Researcher: How does the starting antibody Fv sit on its target, an acyl carrier protein from Cohaesibacter?

Target: MTELNDISLEALIRWMKLHLATVLGEPVEQIATDACLSDFDLDSIDAVTMAFEMEERFGIPVNPETFMEGDLQIGQIAATISQG

Starting design: VH: DVQLQESGPSLVKPSQTLSLTCSVTGDSITSGRWSWIRKFPGNRLEYMGYVYYRGKTTYNPSLKSRISITRDTSKNQYYLDLNSVTTEDTATYYCANGDLDYWGQGTLVTVSA VL: DIVLTQSPATLSVTPGNSVSLSCRASQSVGNSLHWYQQKSHESPRLLIKYAIFRDSGIPSRFRGRGRGTRFRLSINSVETEDFGMYFCQQNRGNPYTFGGGTKLEIK

Folding the sequences together gives this model.
């Protein structure tokens, strides 16, 4: 597990893409950095679940509301988390 | 490496439709979003809009009544149509990927009678 | 529309010196602010994404900082290949917008 101060933007983006690909049953190559969560028809439970699993994976607090702003892109979310 | 190339007419008459093609190699246009941007004389850049996953589009509201961005996934191409052009639409038109880190070379389109 | 105001409009610098370019947003864009370089007859080149992250291949002399409404791009020890136009761009709100640019020229 990456140390809190060493969590990179790219690692967060890669994890989010893989998580979404698994949830959607699609190849990870179909998930782009500039994709919005609202573009995948995910509900708020999916967003909260993703925040929880990211917190477990990286050992950092993840505010589920960050994932509920449906017009934010994967890259924007990851950058916000990487800075916090 | 992703490469984008604009093609289309360099001269369009007022009131006509400006139509451009972006040919993409090195990536599939079925993933991510694919953008059109233009640069006016005087170095002002304007983001025009994009086409994304399954063909969803988002347009700059200032252009919404005149703009259409479409794609042909079998050709790995996407297109810009801008209706009812005026001389104010004279600009260099760029296609670019969604992260805006790969751009075409740009094509100058002049609108004049 | 979110207006991005860049200053100064022109910045003259002797190579080897350092400069700082400013971008101010009319409302918060969070970290969704990016920096581009455009040289004459070239397409824009992404330098900094999400305020502080250099794109791949960008020299470490380019550094971004800021959040919300006030952003800066620093270039330490300017090299001759650095002159050209610099634009900030936001993708927090629709439409995405660009700043008016700063021209960096050799003194």

Modeller: Every structure and outcome here is a model's prediction, not a measurement. Binder residues are marked HC (heavy chain) or LC (light chain) and numbered sequentially along each; unmarked residues are the target's. The heavy chain faces an acidic stretch, where HC R33 forms a salt bridge with D34 and HC K56 with D39. The light chain lies along the helix running from G75 to Q83.

Researcher: HC Y52 packs against A35 and D39, while LC N31 touches A79 and hydrogen-bonds to T80 and Q83. Do HC Y52M and LC N31H damage predicted binding?

Modeller: They do; predicted binding suffers. The mutant has no reliable pose, so its contacts cannot be read, and either mutation could be responsible.

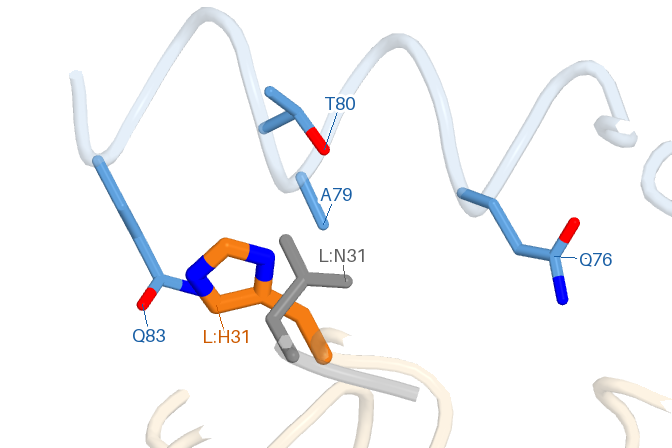
LC N31H beside Q76, A79, T80 and Q83, with the old side chain gray, the new one orange and target residues blue. Here and below, any dashes link polar atoms that lie close in one sampled model; the discussion ignores those that don't recur across predictions.

Researcher: HC G32 grazes A32 and D34, and HC Y53 hydrogen-bonds to E26. Sort HC G32R with HC Y53R: stronger, weaker or unchanged?

Modeller: A weaker predicted binder, with no dependable placement. Arginines might seem suited to an acidic surface, but a long side chain may not fit where glycine sits.

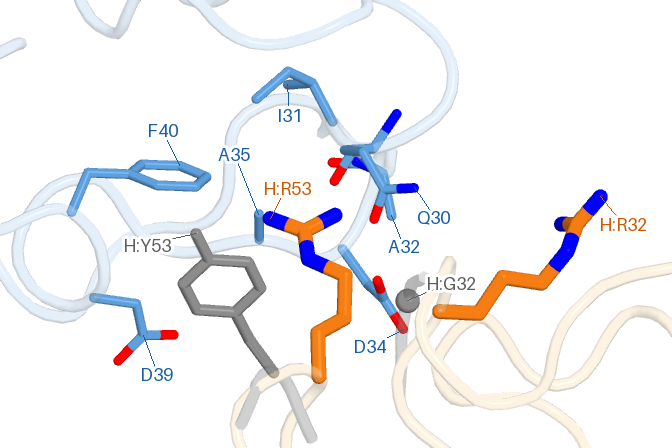
HC G32R and HC Y53R laid onto the earlier design's pose, near Q30, A32, D34 and D39.

Researcher: LC N91 hydrogen-bonds to Q73 and Q76, and LC R92 forms a salt bridge with E69. Would LC N91S with LC R92Y bind better or worse?

Modeller: Worse than the starting design, by prediction, and the pose is uncertain. Shortening one polar side chain and removing the other's charge may weaken this loop's hold.

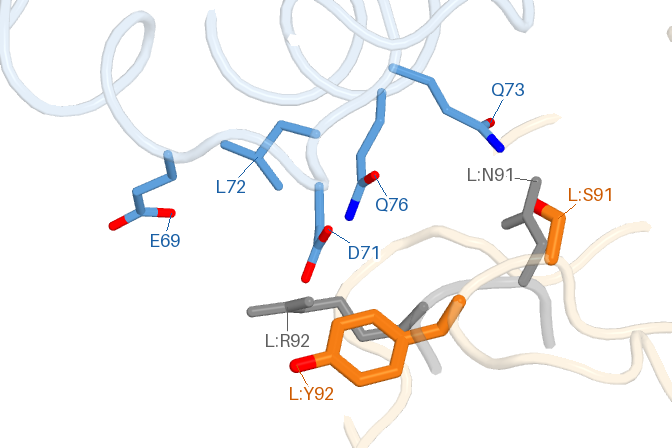
LC N91S and LC R92Y near E69, L72, Q73 and Q76.

Researcher: HC Y52 rests on A35 and D39, and LC F53 on L9. My colleague expects HC Y52M with LC F53V to bind more poorly. Is that so?

Modeller: Yes, the prediction agrees, and no convincing pose emerges. Both mutations remove aromatic rings, plausibly costing packing on both chains.

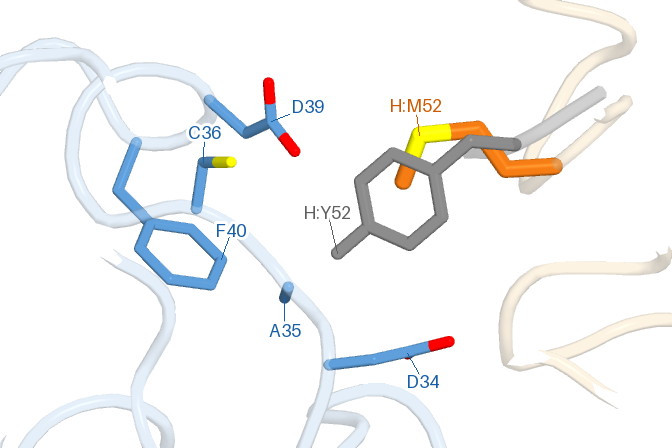
HC Y52M near A35, C36 and D39.

Researcher: HC D99 sits close to the like-charged D34, and LC D55 has no lasting target contact. Judge HC D99L with LC D55E: does predicted binding drop?

Modeller: No, it climbs sharply, and this mutant becomes the current lead. HC L99 packs against T33 and D34, while LC E55 stays out of contact. HC Y52 gains hydrogen bonds to D39 and the C36 backbone, and LC Y50 reaches L9. Replacing charge repulsion with packing is the likely cause, though the two mutations are not separated.

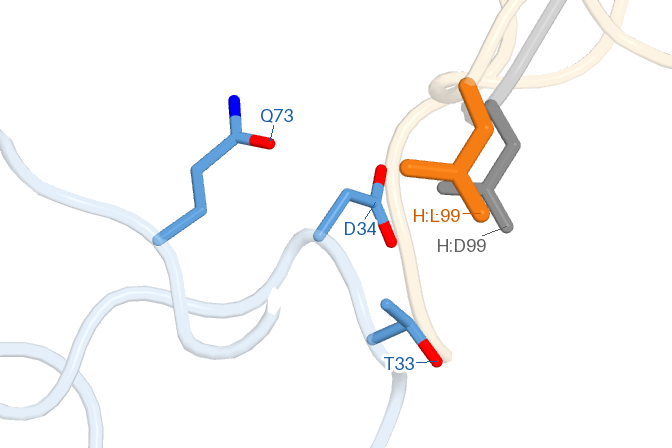
HC D99L beside T33, D34 and Q73.

Researcher: Given those contacts at HC Y52 and HC L99, assess whether HC Y52I with HC L99D damages binding.

Modeller: It does; predicted binding suffers badly, with no trustworthy pose. Aspartate presumably restores the repulsion with D34, and isoleucine lacks tyrosine's hydrogen-bonding hydroxyl.

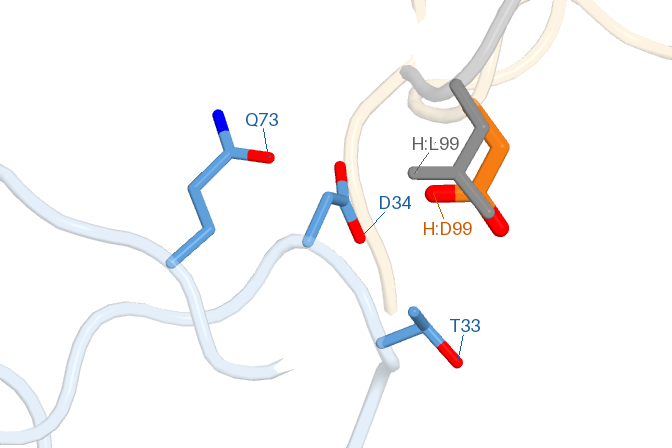
HC L99D laid onto the earlier design's pose, near T33, D34 and Q73.

Researcher: HC L99 covers T33 and D34, and LC N91 hydrogen-bonds to Q76 through side chain and backbone. Is HC L99E with LC N91L stronger, weaker or unchanged?

Modeller: Much weaker, as modelled. HC E99 hydrogen-bonds to T33, and LC L91 packs on Q76 but keeps only the backbone bond. HC R54 gains a salt bridge to E26, while LC K49 loses one to E10 and HC Y52 releases C36. An acid near D34 again looks unfavorable, though the lost Q76 bond may also matter.

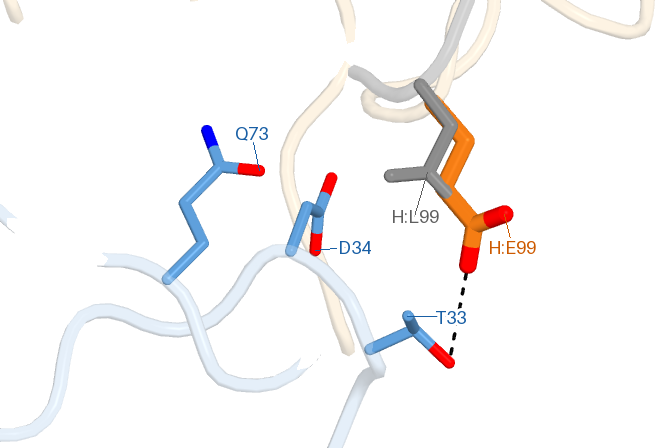
HC L99E beside T33, D34 and Q73.

Researcher: HC G32 brushes A32 and D34, while LC N31 packs on A79 and hydrogen-bonds to its backbone and to T80. Would HC G32S with LC N31S bind better or worse?

Modeller: Far worse than the current lead, by prediction. HC S32 makes the same faint contacts, and LC S31 only skims A79 and Q83. HC R33 gains a salt bridge to D39, but HC Y52 trades its C36 and D39 bonds for one to the Q30 backbone, and LC K49 loses E10. Even a small addition at the glycine may shift the heavy-chain loops, or serine may be too short at LC 31.

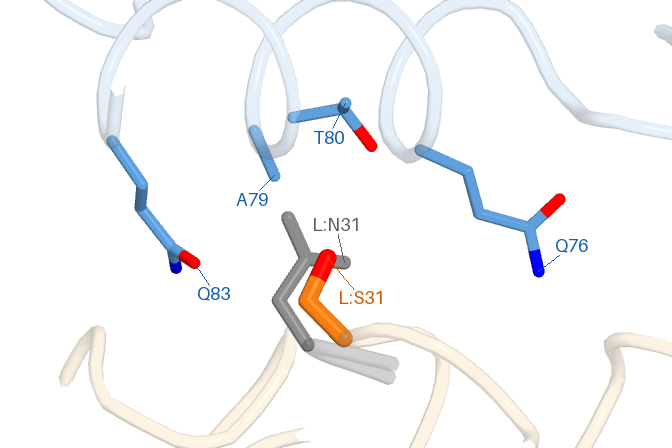
LC N31S beside Q76, A79, T80 and Q83.

Researcher: HC R33 holds D34 through packing, hydrogen bonds and a salt bridge, and LC R92 now rests on L72. Is my colleague right that HC R33F with LC R92T binds more poorly?

Modeller: Yes, predicted binding is far poorer, and the placement is unreliable. Phenylalanine cannot pair with a carboxylate, which makes it the likelier cause.

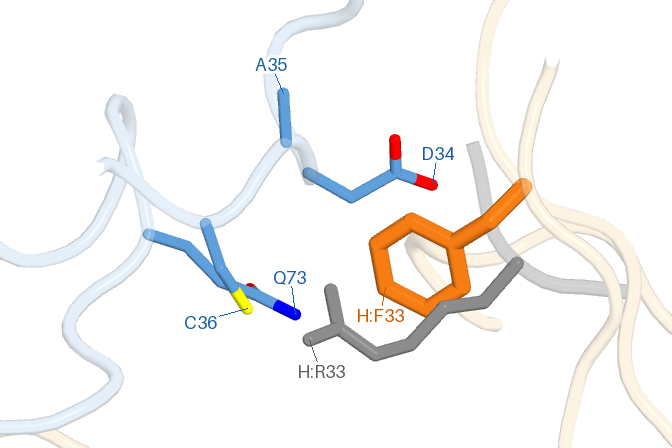
HC R33F near D34, A35, C36 and Q73.

Researcher: HC G32 lies lightly against A32 and D34, and HC Y53 now packs on D39. Does predicted binding drop with HC G32Y and HC Y53I?

Modeller: Yes, steeply, leaving no credible pose. Every replacement of this glycine accompanies a decline, suggesting little room or a need for its backbone flexibility, although it never changes alone.

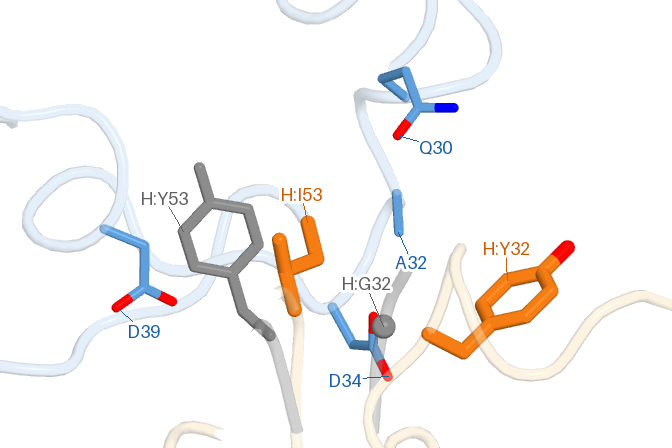
HC G32Y and HC Y53I near Q30, A32, D34 and D39.

Researcher: HC S31 packs on Q30, and LC N94 has no consistent target contact. Do HC S31A and LC N94D damage binding?

Modeller: They don't; predicted binding improves, and this becomes the current lead. HC A31 still packs on Q30, and LC D94 remains out of contact. HC T30 gains a hydrogen bond to Q30, while LC Y50 loses a backbone bond to Q83. Alanine may settle the loop against Q30, but the contacts don't clearly explain the gain.

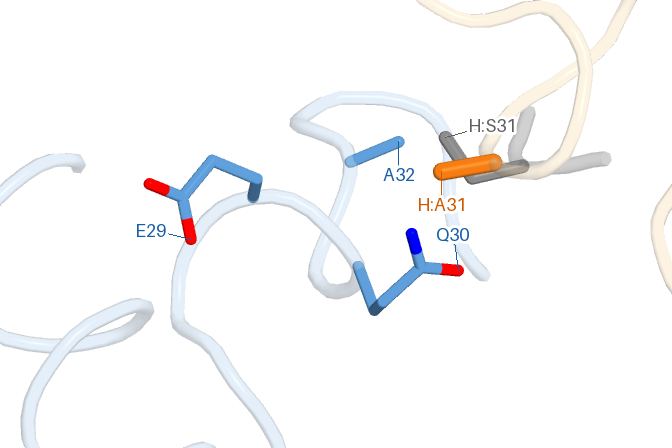
HC S31A beside E29, Q30 and A32.

Researcher: HC T58 makes no regular contact, and LC N31 hydrogen-bonds to T80. Sort HC T58S with LC N31I: stronger, weaker or unchanged?

Modeller: Essentially no predicted change, so the current lead stays. HC S58 remains off the target, LC I31 packs against A79 and Q83, and LC Y50 regains its backbone bond to Q83. These contacts may offset the lost T80 bond.

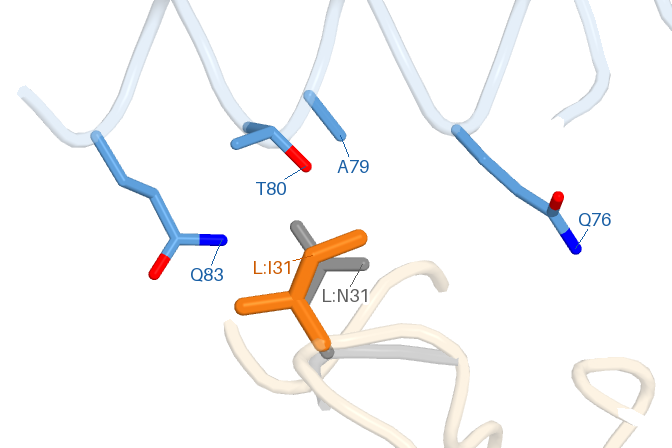
LC N31I beside Q76, A79, T80 and Q83.

Researcher: LC N31 bonds to T80, and LC F53 lies across L9, A79 and Q83. Would LC N31I with LC F53I bind better or worse?

Modeller: Neither; the prediction is about the same, and the current lead stands. LC I53 keeps only L9, but LC I31 covers A79 and Q83, perhaps compensating. Q83 also swaps its bond with LC R67 for one with the LC Y50 backbone.

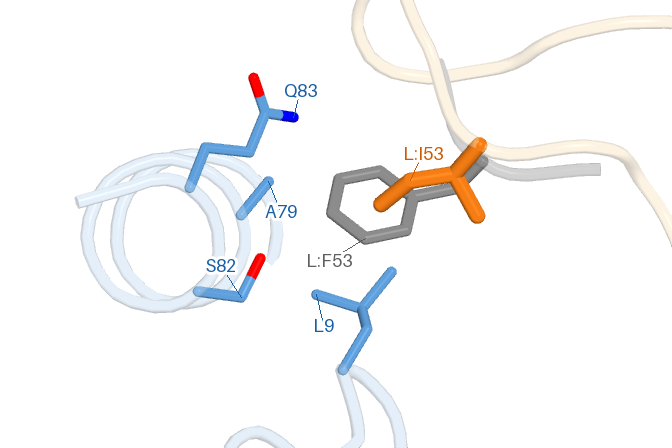
LC F53I beside L9, A79, S82 and Q83.

Researcher: Next to LC N31 and its T80 bond, LC S32 packs on and hydrogen-bonds to Q76. My colleague thinks LC N31H with LC S32Y binds more poorly. Your opinion?

Modeller: The prediction sides with your colleague. LC H31 packs on T80 and bonds to Q83, while LC Y32 lies on L72 and Q76 and bonds to T80. However, the serine's bond to Q76 disappears, HC T30 loses Q30, LC F53 loses A79 and LC R67 loses Q83. The larger rings may nudge the binder out of position.

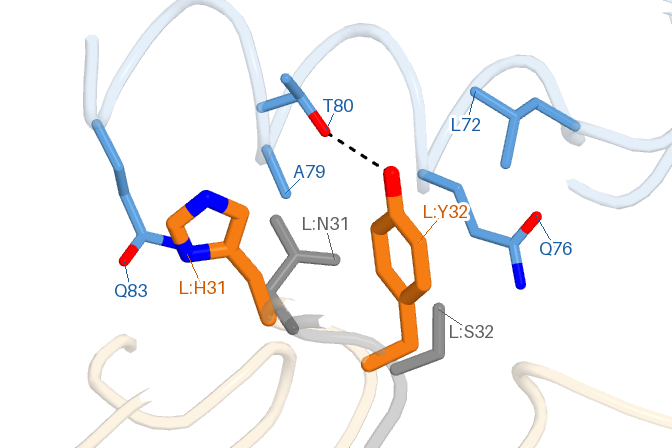
LC N31H and LC S32Y beside L72, Q76, T80 and Q83.

Researcher: LC Y50 packs against L9, G75, Q76 and A79, and LC R92 against L72. Judge LC Y50F with LC R92Y: does predicted binding drop?

Modeller: Yes, it drops. LC F50 keeps the same packing, whereas LC Y92 leaves L72 and only grazes Q76. That points toward losing the arginine, though the missing hydroxyl at LC 50 could contribute.

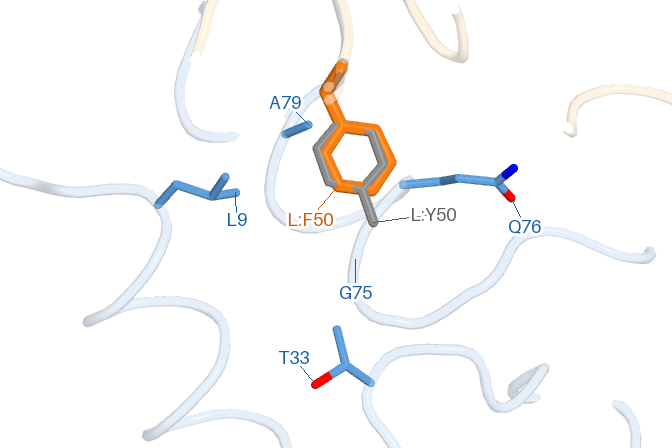
LC Y50F beside L9, G75, Q76 and A79.

Researcher: HC A31 rests on Q30, and LC N31 bonds to T80. Assess whether HC A31G with LC N31D damages binding.

Modeller: It does; predicted binding suffers. LC D31 hydrogen-bonds to T80 and Q83, but HC G31 leaves Q30 and just brushes A32. HC T30 loses Q30 too, LC F53 loses A79 and LC R67 loses Q83. Removing the methyl may loosen the heavy-chain loop, and an added acid may suit this acidic target poorly.

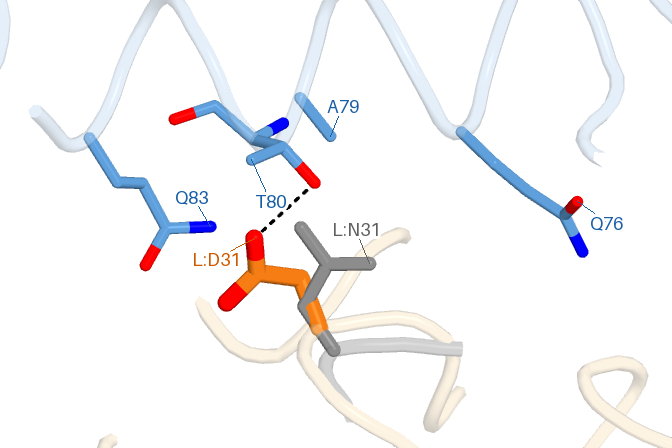
LC N31D beside Q76, A79, T80 and Q83.

Researcher: Which design comes out best overall?

Modeller: The one carrying HC S31A, HC D99L, LC D55E and LC N94D. It has a confidently modelled interface and is predicted to bind far better than the start.

Final design: VH: DVQLQESGPSLVKPSQTLSLTCSVTGDSITAGRWSWIRKFPGNRLEYMGYVYYRGKTTYNPSLKSRISITRDTSKNQYYLDLNSVTTEDTATYYCANGLLDYWGQGTLVTVSA VL: DIVLTQSPATLSVTPGNSVSLSCRASQSVGNSLHWYQQKSHESPRLLIKYAIFRESGIPSRFRGRGRGTRFRLSINSVETEDFGMYFCQQNRGDPYTFGGGTKLEIK

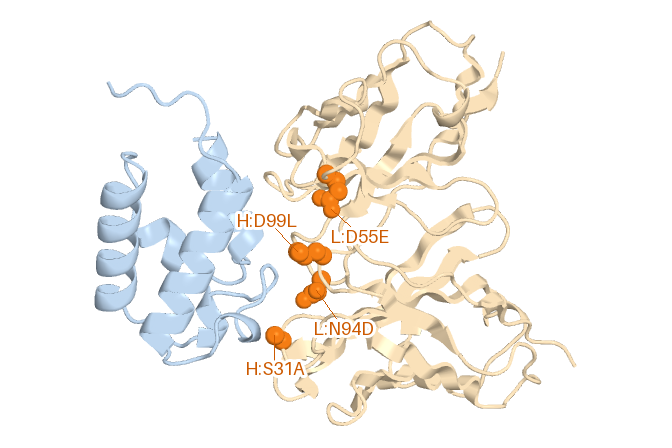
The whole final complex, with the target pale blue, the binder pale orange and side chains that differ from the start as orange spheres.

Researcher: What does this target want from a binder?

Modeller: The mutations come in pairs, so single-position preferences are inferences. On the heavy chain, the predictions favor positive partners for the target's acids, HC R33 for D34 and HC K56 for D39, with tyrosines at HC 52 and HC 53 packing and hydrogen-bonding around D39. They favor nonpolar leucine at HC 99 beside D34, alanine at HC 31 against Q30, and glycine at HC 32.

On the light chain, they favor small polar LC S32 and LC N91 bonding to Q76, aromatic LC Y50 against the helix, and LC R92 on L72. LC 31 accepts asparagine or isoleucine, and LC 53 can take isoleucine in place of phenylalanine when LC I31 accompanies it. They disfavor an acid at HC 99 most clearly, along with replacing HC G32, HC R33 or HC Y52, or putting rings at both LC 31 and LC 32.